# A minibinder against anaphase-promoting complex subunit 10

The target is anaphase-promoting complex subunit 10 from Parabasalia.

Target sequence: MKTNLHDITKKALWNVSTTKGGYEISAMFDGSNETFWQSDSVPPHYIIAQFSKKTYISKLSMYISIQNDETYTPVEVACYIGSDPNLMQQYSREELSILQGWVDIPLGISTIFLKIEITKNHQGGKDSRIRQIKLWGLPQSLTFDTSCFVTSNATQFLTIR

Starting binder: GVTIKEFKQILKNDPDAKRFFNEREDEFGMYVVEHGDDEEFIEDYLEERLEEFRKERAAAQNQ

This is the structural model for those sequences.
């Protein structure tokens, strides 16, 4: 049977590395292919999604447009994961197969933080643009609260009432 | 077997079960993507993992 992937984008809090005035992070979440977030610095540029708890992410989708954005178009991204934003592990690195429209990056992993680092732009461009971004995961009915505080004294957790 | 409602209640009441399933959340997600979200398949998976958890806990307590 086909799985029913759900848009879980709004379950995360989103941040970016830098922002050019007038091209804010909100432009990636307004449902429009005509608006974009643009960085305002030297590479690498990144986008961070933070969930309130460890969350399964099946795939990442980004809308990019080489036809409109030229050298601002991302062509390579690296994804990092972890529970500590200051200590994340590289999970993947991919050259983008599609440079016009929606490009999908399979993830298949649970994490609290996802960092999407743009490592290269078309023709070596400095700043990057992304027009939409989405994360896809499980329906709410299959999202369980599995979080708990871990202690070094395991006997405290063996008593069931 | 276990229903999804019963499973949620088990996790609510058992911190060790929460930790066990938290460590295996990737596996659950991959299972759902591969086999779909049919309730019967999900409940079979959860029951099987719960039995695994209970065996591991029982073995640890007899040491």
């Amino acid at each position: 049977m086909k799985t029913n992937l759900h848009d879980i984008t709004k379950k995360a809090l989103w941040n970016v590395s830098t922002t050019k005035g007038g091209y804010e992070i909100s432009a990636m979440f307004d449902g429009s292919n005509e608006t974009f977030w643009q960085s305002d610095s030297v590479p690498p540029h990144y986008i961070i999604a933070q969930f309130s708890k460890k969350t399964y992410i099946s795939k990442l989708s980004m809308y990019i447009s080489i036809q409109n954005d030229e050298t601002y178009t991302p062509v390579e991204v690296a994804c990092y994961i972890g529970s500590d934003p200051n200590l994340m592990q590289q999970y993947s690195r991919e050259e983008l197969s599609i440079l016009q429209g929606w490009v999908d990056i399979p993830l298949g992993i649970s994490t609290i933080f996802l960092k999407i680092e743009i490592t290269k732009n078309h023709q070596g461009g400095k700043d990057s643009r992304i027009r939409q971004i989405k994360l896809w995961g499980l329906p709410q009915s299959l999202t369980f609260d599995t979080s708990c505080f871990v202690t070094s004294n395991a006997t405290q957790f063996l008593t069931i009432r | 077997g276990v229903t999804i409602k019963e499973f949620k209640q088990i996790l609510k009441n058992d911190p060790d079960a929460k930790r066990f399933f938290n460590e295996r959340e990737d596996e659950f997600g991959m299972y759902v993507v591969e086999h779909g979200d049919d309730e019967e398949f999900i409940e079979d998976y959860l029951e099987e993992r719960l039995e695994e958890f209970r065996k591991e806990r029982a073995a640890a307590q007899n040491q």

All structures and binding outcomes here come from prediction, and none has been measured.

## The binder's face toward target Phe144

Mutant 1, with methionine in place of Phe7 and tyrosine in place of Phe21, is predicted to reduce affinity relative to the starting binder, our first incumbent. Binder Phe7 rests against target Phe144, while binder Phe21 only grazes target Thr146. The mutant has no reliable pose, and the effects of the two edits cannot be separated.

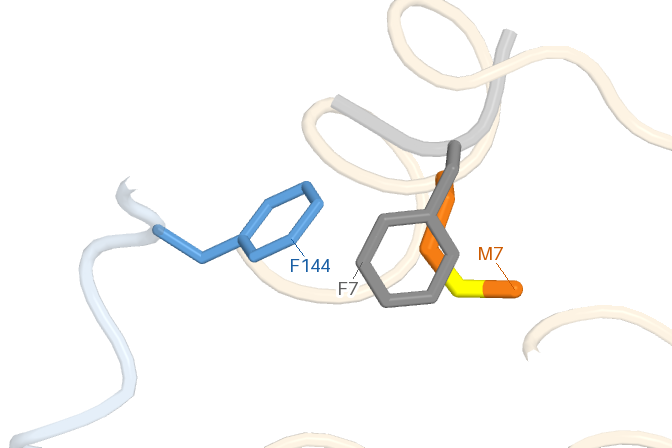
Methionine in place of Phe7 near target Phe144, with the old side chain gray, the new one orange and the target blue. The close-ups each come from a single predicted structure, whose polar contacts are dashed; the text counts only contacts that most of the models share.

The predicted binding call for mutant 2, tyrosine in place of Lys8 and histidine in place of Val32, is a loss. Binder Lys8 lies against target Phe144, and binder Val32 against target Leu138 and Leu142. Polar histidine may suit those leucines poorly, though the new pose is too uncertain to tell.

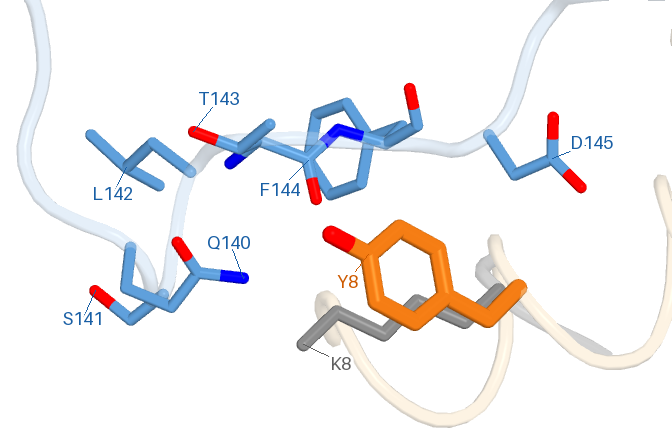
Tyrosine in place of Lys8, overlaid on the incumbent's pose beside target Gln140 through Asp145.

## Polar contacts of helix 2 and the adjoining loop

Mutant 3 puts serine in place of Asn22 and alanine in place of Glu25. The computed outcome for binding is a decline. Binder Asn22 hydrogen-bonds to target Thr146 and, through its backbone, to target Lys54; binder Glu25 meets target Ser110. Shorter side chains may fail to reach their partners, but no dependable complex emerges.

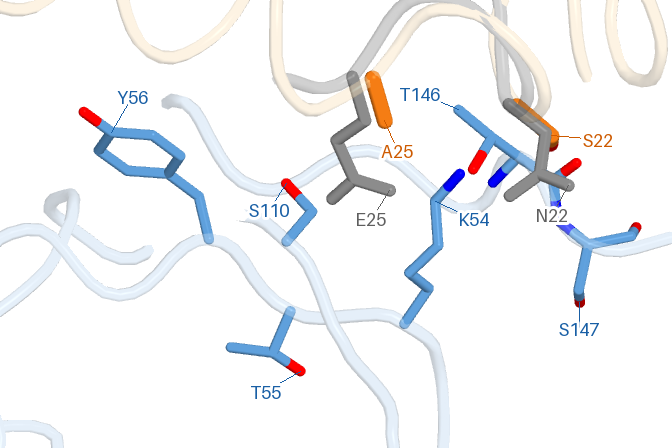
Serine in place of Asn22 and alanine in place of Glu25, overlaid on the incumbent's pose near target Lys54, Ser110 and Thr146.

Given histidine in place of Lys18 and methionine in place of Asp26, mutant 4 is expected to bind less well. Binder Lys18 forms a salt bridge with target Asp145, and binder Asp26 hydrogen-bonds to the backbone and side chain of target Ser110. Methionine cannot reproduce a carboxylate's bonds, which may be why the mutant cannot be placed with confidence.

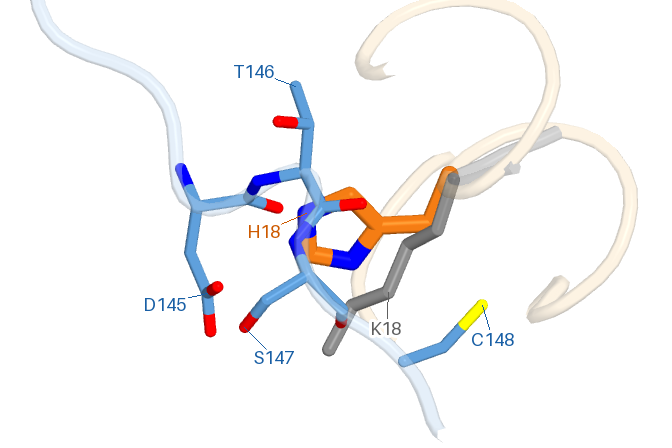
Histidine in place of Lys18, overlaid on the incumbent's pose beside target Asp145 through Cys148.

Mutant 5, with lysine in place of Met30 and glutamate in place of Asp37, is predicted to enhance affinity. Binder Lys30 settles against target Tyr56 and Gly108, which methionine only brushes. In the binder's loop, Glu37 hydrogen-bonds to target His6 and lies against target His6 and Pro139, plausibly because it reaches farther than aspartate. Either edit may be responsible, and both pass into the new incumbent.

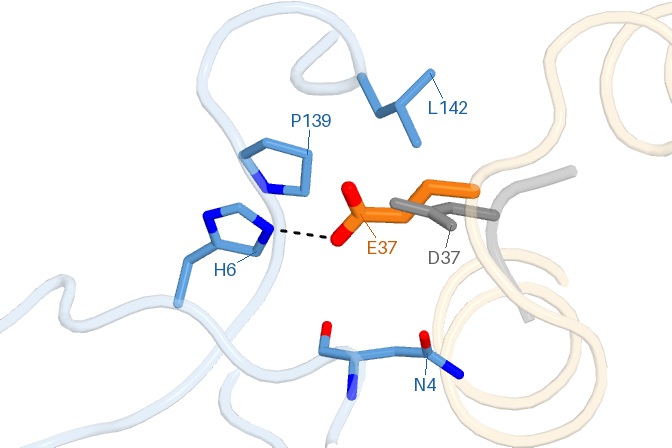
Glutamate in place of Asp37, with target Asn4, His6, Pro139 and Leu142.

For mutant 6, asparagine in place of Asp16, tyrosine in place of Arg19 and glycine in place of Glu37, the predicted call is a loss. Binder Asn16 gains contact with target Ile160, but binder Tyr19 only skims target Cys148, where arginine packs. Glycine gives up the bond to target His6, and binder Val33 loses its backbone bond to target Asn4. These losses appear to outweigh the gain.

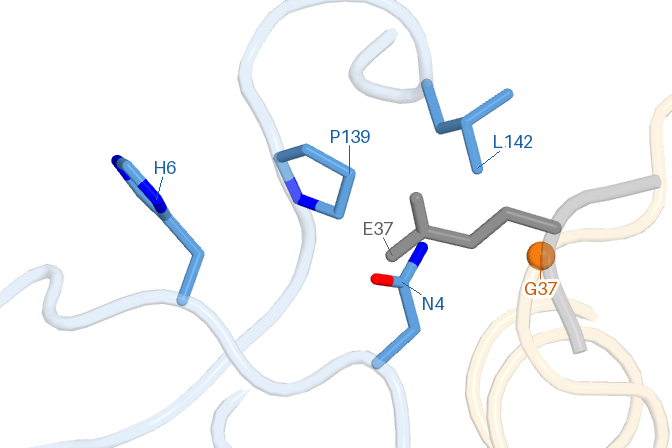
Glycine in place of Glu37, with target Asn4, His6, Pro139 and Leu142.

Mutant 7 puts histidine in place of Lys18 and glutamate in place of Asn22. Modelled binding declines. The edits disturb the residues bonded to target Asp145, Lys54 and Thr146, and leave no trustworthy pose. Glutamate may fit poorly because it is longer than asparagine and lacks its hydrogen-bond donor.

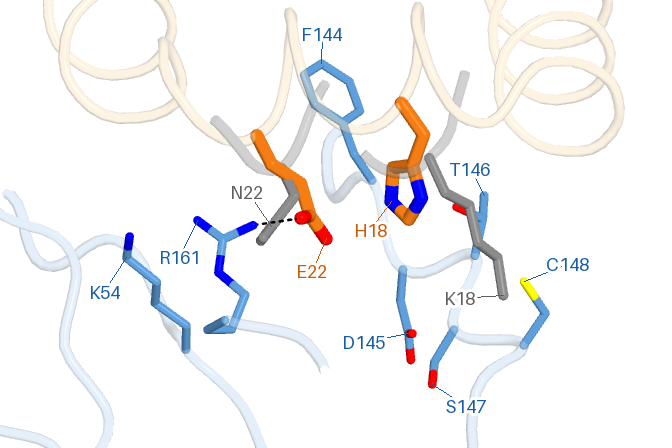
Histidine in place of Lys18 and glutamate in place of Asn22, near target Lys54, Asp145 and Thr146.

## The surface around target Leu138 and Phe144

Given valine in place of Gly29 and asparagine in place of His35, mutant 8 is expected to show diminished binding. Binder Gly29 lightly touches target Tyr56 and Leu138, whereas binder His35 has no stable target contact. The new pose is uncertain, but branched valine may crowd a close approach that glycine allows.

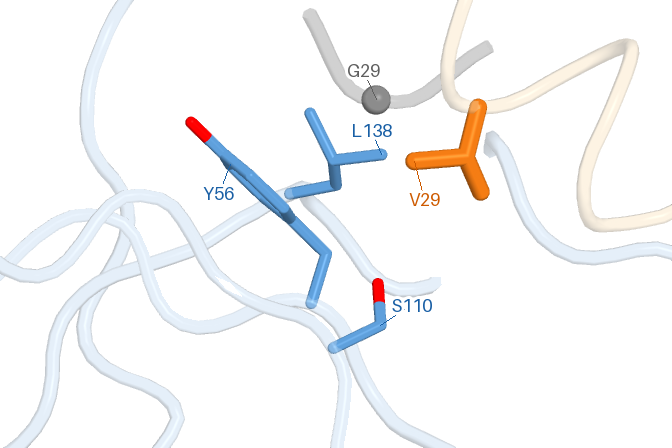
Valine in place of Gly29, with target Tyr56, Ser110 and Leu138.

Mutant 9, with arginine in place of Ile4 and phenylalanine in place of Leu11, is predicted to reduce affinity sharply. Both original side chains press against target Phe144. Added charge and bulk may spoil this nonpolar seat for the ring, and no convincing complex forms in the model.

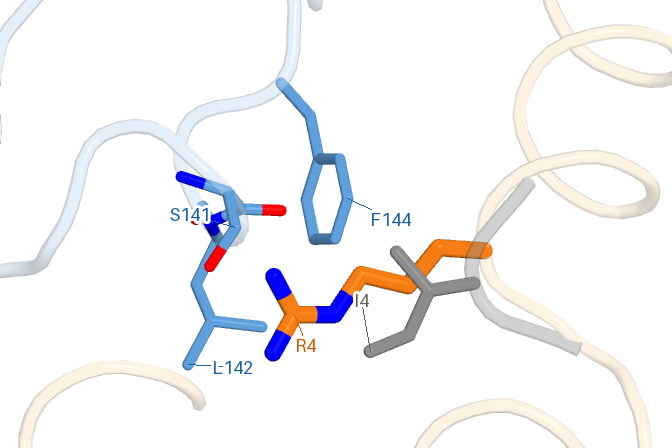
Arginine in place of Ile4, overlaid on the incumbent's pose near target Ser141, Leu142 and Phe144.

The computed binding call for mutant 10, isoleucine in place of Phe28 and methionine in place of Gln61, is a large loss. Binder Phe28 spans target Leu138, Leu142 and Phe144, while binder Gln61 merely grazes target Arg161. Losing the broad ring is the likelier cause, although the edits are paired and the pose is unresolved.

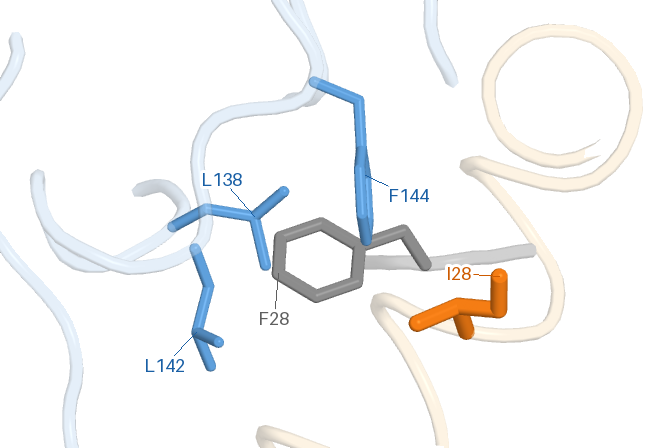
Isoleucine in place of Phe28, with target Leu138, Leu142 and Phe144.

## Helix 2 and its neighbours

Mutant 11 puts alanine in place of Phe7 and tyrosine in place of Lys18. The predicted outcome for binding is a decline. The edits remove a ring that meets target Phe144 and a charge that pairs with target Asp145. Without a reliable pose, it is unclear whether either removal or tyrosine's bulk matters.

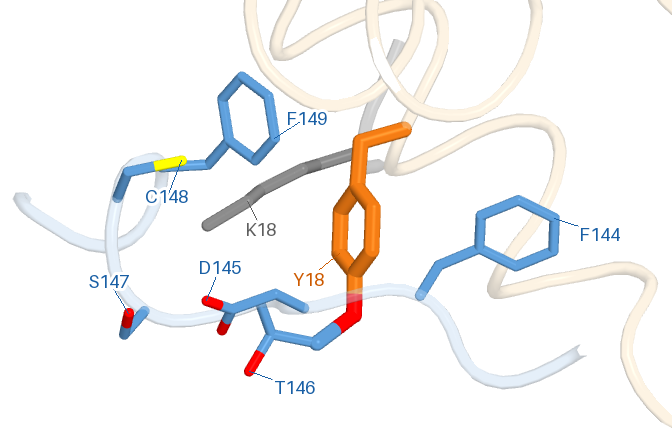
Tyrosine in place of Lys18, beside target Phe144 through Phe149.

Given histidine in place of Lys18, leucine in place of Glu25 and glutamine in place of Asn62, mutant 12 is expected to bind far better. Binder Leu25 keeps glutamate's contact with target Ser110 and trades its hydrogen bond to target Thr146 for packing against target Lys54 and Thr55. Binder His18 loses the salt bridge to target Asp145, binder Asn22 parts from target Thr146, and binder position 62 still makes no lasting contact.

Leucine is the likeliest source of the gain, perhaps by covering the nonpolar parts of these polar target residues, though no mutant isolates it. All three edits enter the incumbent, so the salt bridge appears dispensable.

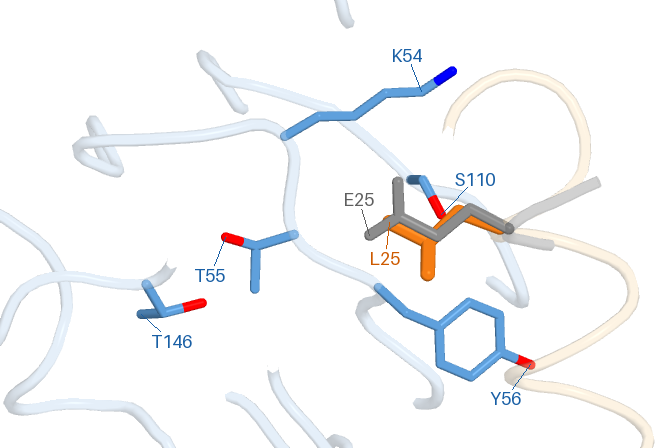
Leucine in place of Glu25, near target Lys54, Thr55 and Ser110.

Mutant 13, with alanine in place of Gly29 and lysine in place of Gly36, is predicted to reduce affinity greatly. Binder Gly29 skims target Tyr56 and Leu138, and binder Gly36 lies in the loop without a steady target partner. No firm pose results; the first glycine may provide clearance, and the second may let the backbone turn.

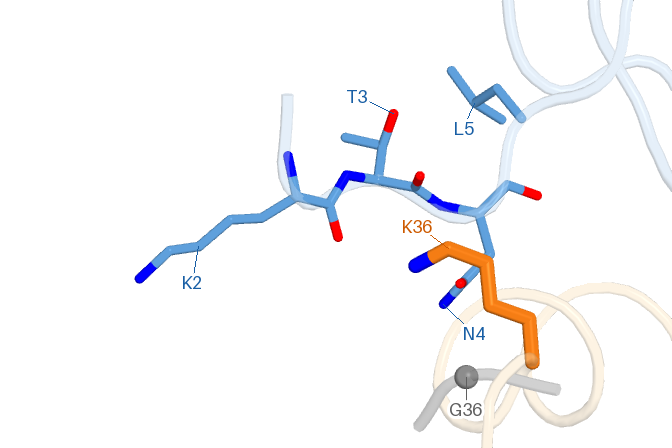
Lysine in place of Gly36, overlaid on the incumbent's pose beside target Lys2 through Leu5.

The predicted binding call for mutant 14, alanine in place of Phe7 and glycine in place of His18, is a gain. Binder Ala7 retains only a light touch on target Phe144, and binder position 18 now brushes target Thr146 and Cys148 instead of Asp145. The gains lie elsewhere: binder Lys12 makes a backbone hydrogen bond to target Ser147, binder Asn22 recovers its bond to target Thr146, and binder Leu46 meets target Phe144.

Smaller side chains may let this stretch of target settle closer, and both edits join the incumbent. The same alanine appears in losing mutant 11, a reminder that an outcome belongs to the whole combination.

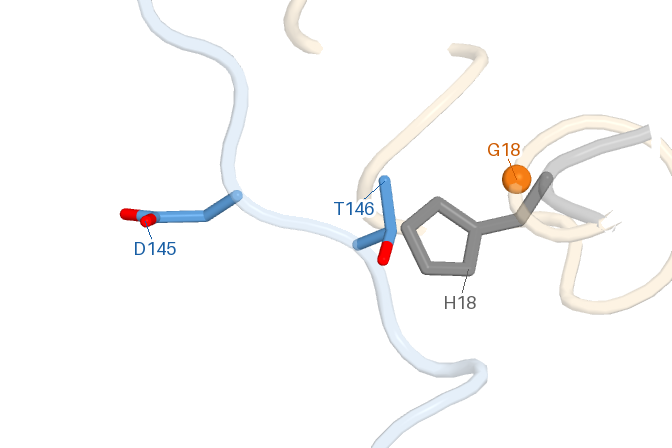
Glycine in place of His18, with target Asp145 and Thr146.

## The contact faces of helices 2 and 3

Mutant 15 puts phenylalanine in place of Val32 and tyrosine in place of Leu46. Computed binding declines. Binder Phe32 adds target Pro139 to valine's contacts, and binder Tyr46 and Lys8 gain hydrogen bonds to the target backbone. However, binder Lys12 and Asn22 lose their bonds to target Ser147 and Thr146, and binder Phe28 leaves target Leu142. The larger rings may displace more useful contacts than they create.

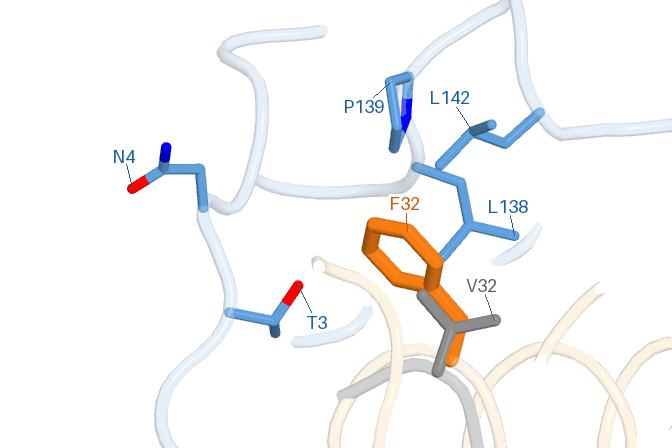
Phenylalanine in place of Val32, near target Leu138, Pro139 and Leu142.

Given tyrosine in place of Gly29 and leucine in place of Ile42, mutant 16 is expected to bind far less well. Binder Tyr29 lies against target Tyr56, Leu138 and Thr143 and bonds to the backbone of target Phe144, while binder Leu42 loosens isoleucine's hold on target Leu142. The pose shifts: helix 1 gains some contacts, but binder Lys12 and Asn22 lose their bonds to target Ser147, Lys54 and Thr146. Crowding at binder position 29 would fit the valine and alanine mutants too, though each carries another edit.

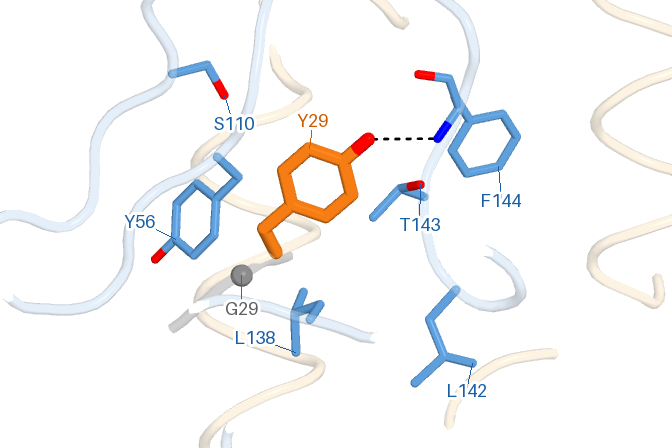
Tyrosine in place of Gly29, near target Tyr56, Leu138, Thr143 and Phe144.

Mutant 17, with arginine in place of Gly18 and tyrosine in place of Phe41, is predicted to reduce affinity. Binder Arg18 rests on target Thr146, which glycine only brushes, and bonds to the backbone of target Ser147. Binder Asn22 gains packing against target Lys54, and binder position 41 has no steady contact either way. Binder Lys12 loses its bond to target Ser147, perhaps a poor trade.

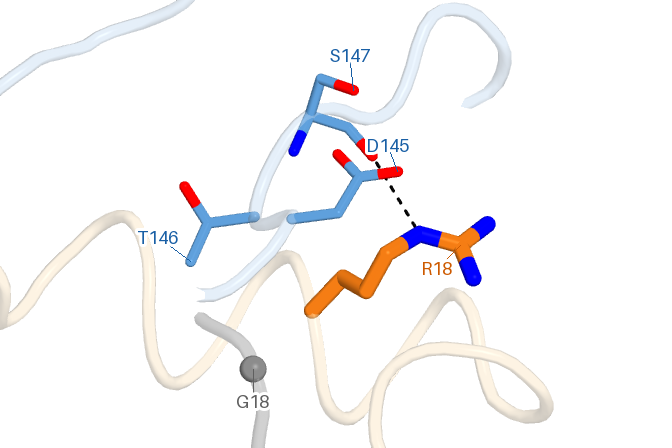
Arginine in place of Gly18, with target Asp145, Thr146 and Ser147.

## The whole interface

Mutant 14 is the best design, predicted to bind far better than the start. It carries Ala7, Gly18, Leu25, Lys30, Glu37 and Gln62.

Final binder: GVTIKEAKQILKNDPDAGRFFNERLDEFGKYVVEHGEDEEFIEDYLEERLEEFRKERAAAQQQ

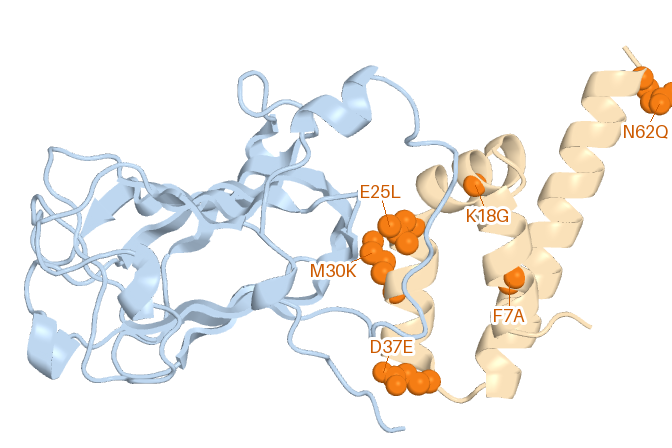
The final complex, with the target pale blue, the binder pale orange and side chains that differ from the start as orange spheres.

The predictions favor nonpolar cover for target Leu138, Leu142 and Phe144, supplied by binder Leu11, Phe21, Phe28, Val32, Ile42 and Leu46. Around it they favor short polar side chains, with binder Asn22 bonding to target Lys54 and Thr146, and binder Asp26 to target Ser110. The better combinations add a leucine at binder position 25 against target Lys54 and Thr55, a lysine at 30 along target Tyr56, and a glutamate at 37 that reaches target His6.

They also favor leaving room, with glycine at binder positions 29 and 36 and small residues together at 7 and 18. They disfavor combinations that put charged or polar groups into the nonpolar patch, remove the ring of binder Phe28, or add bulk at the expense of the bond from binder Lys12 to target Ser147.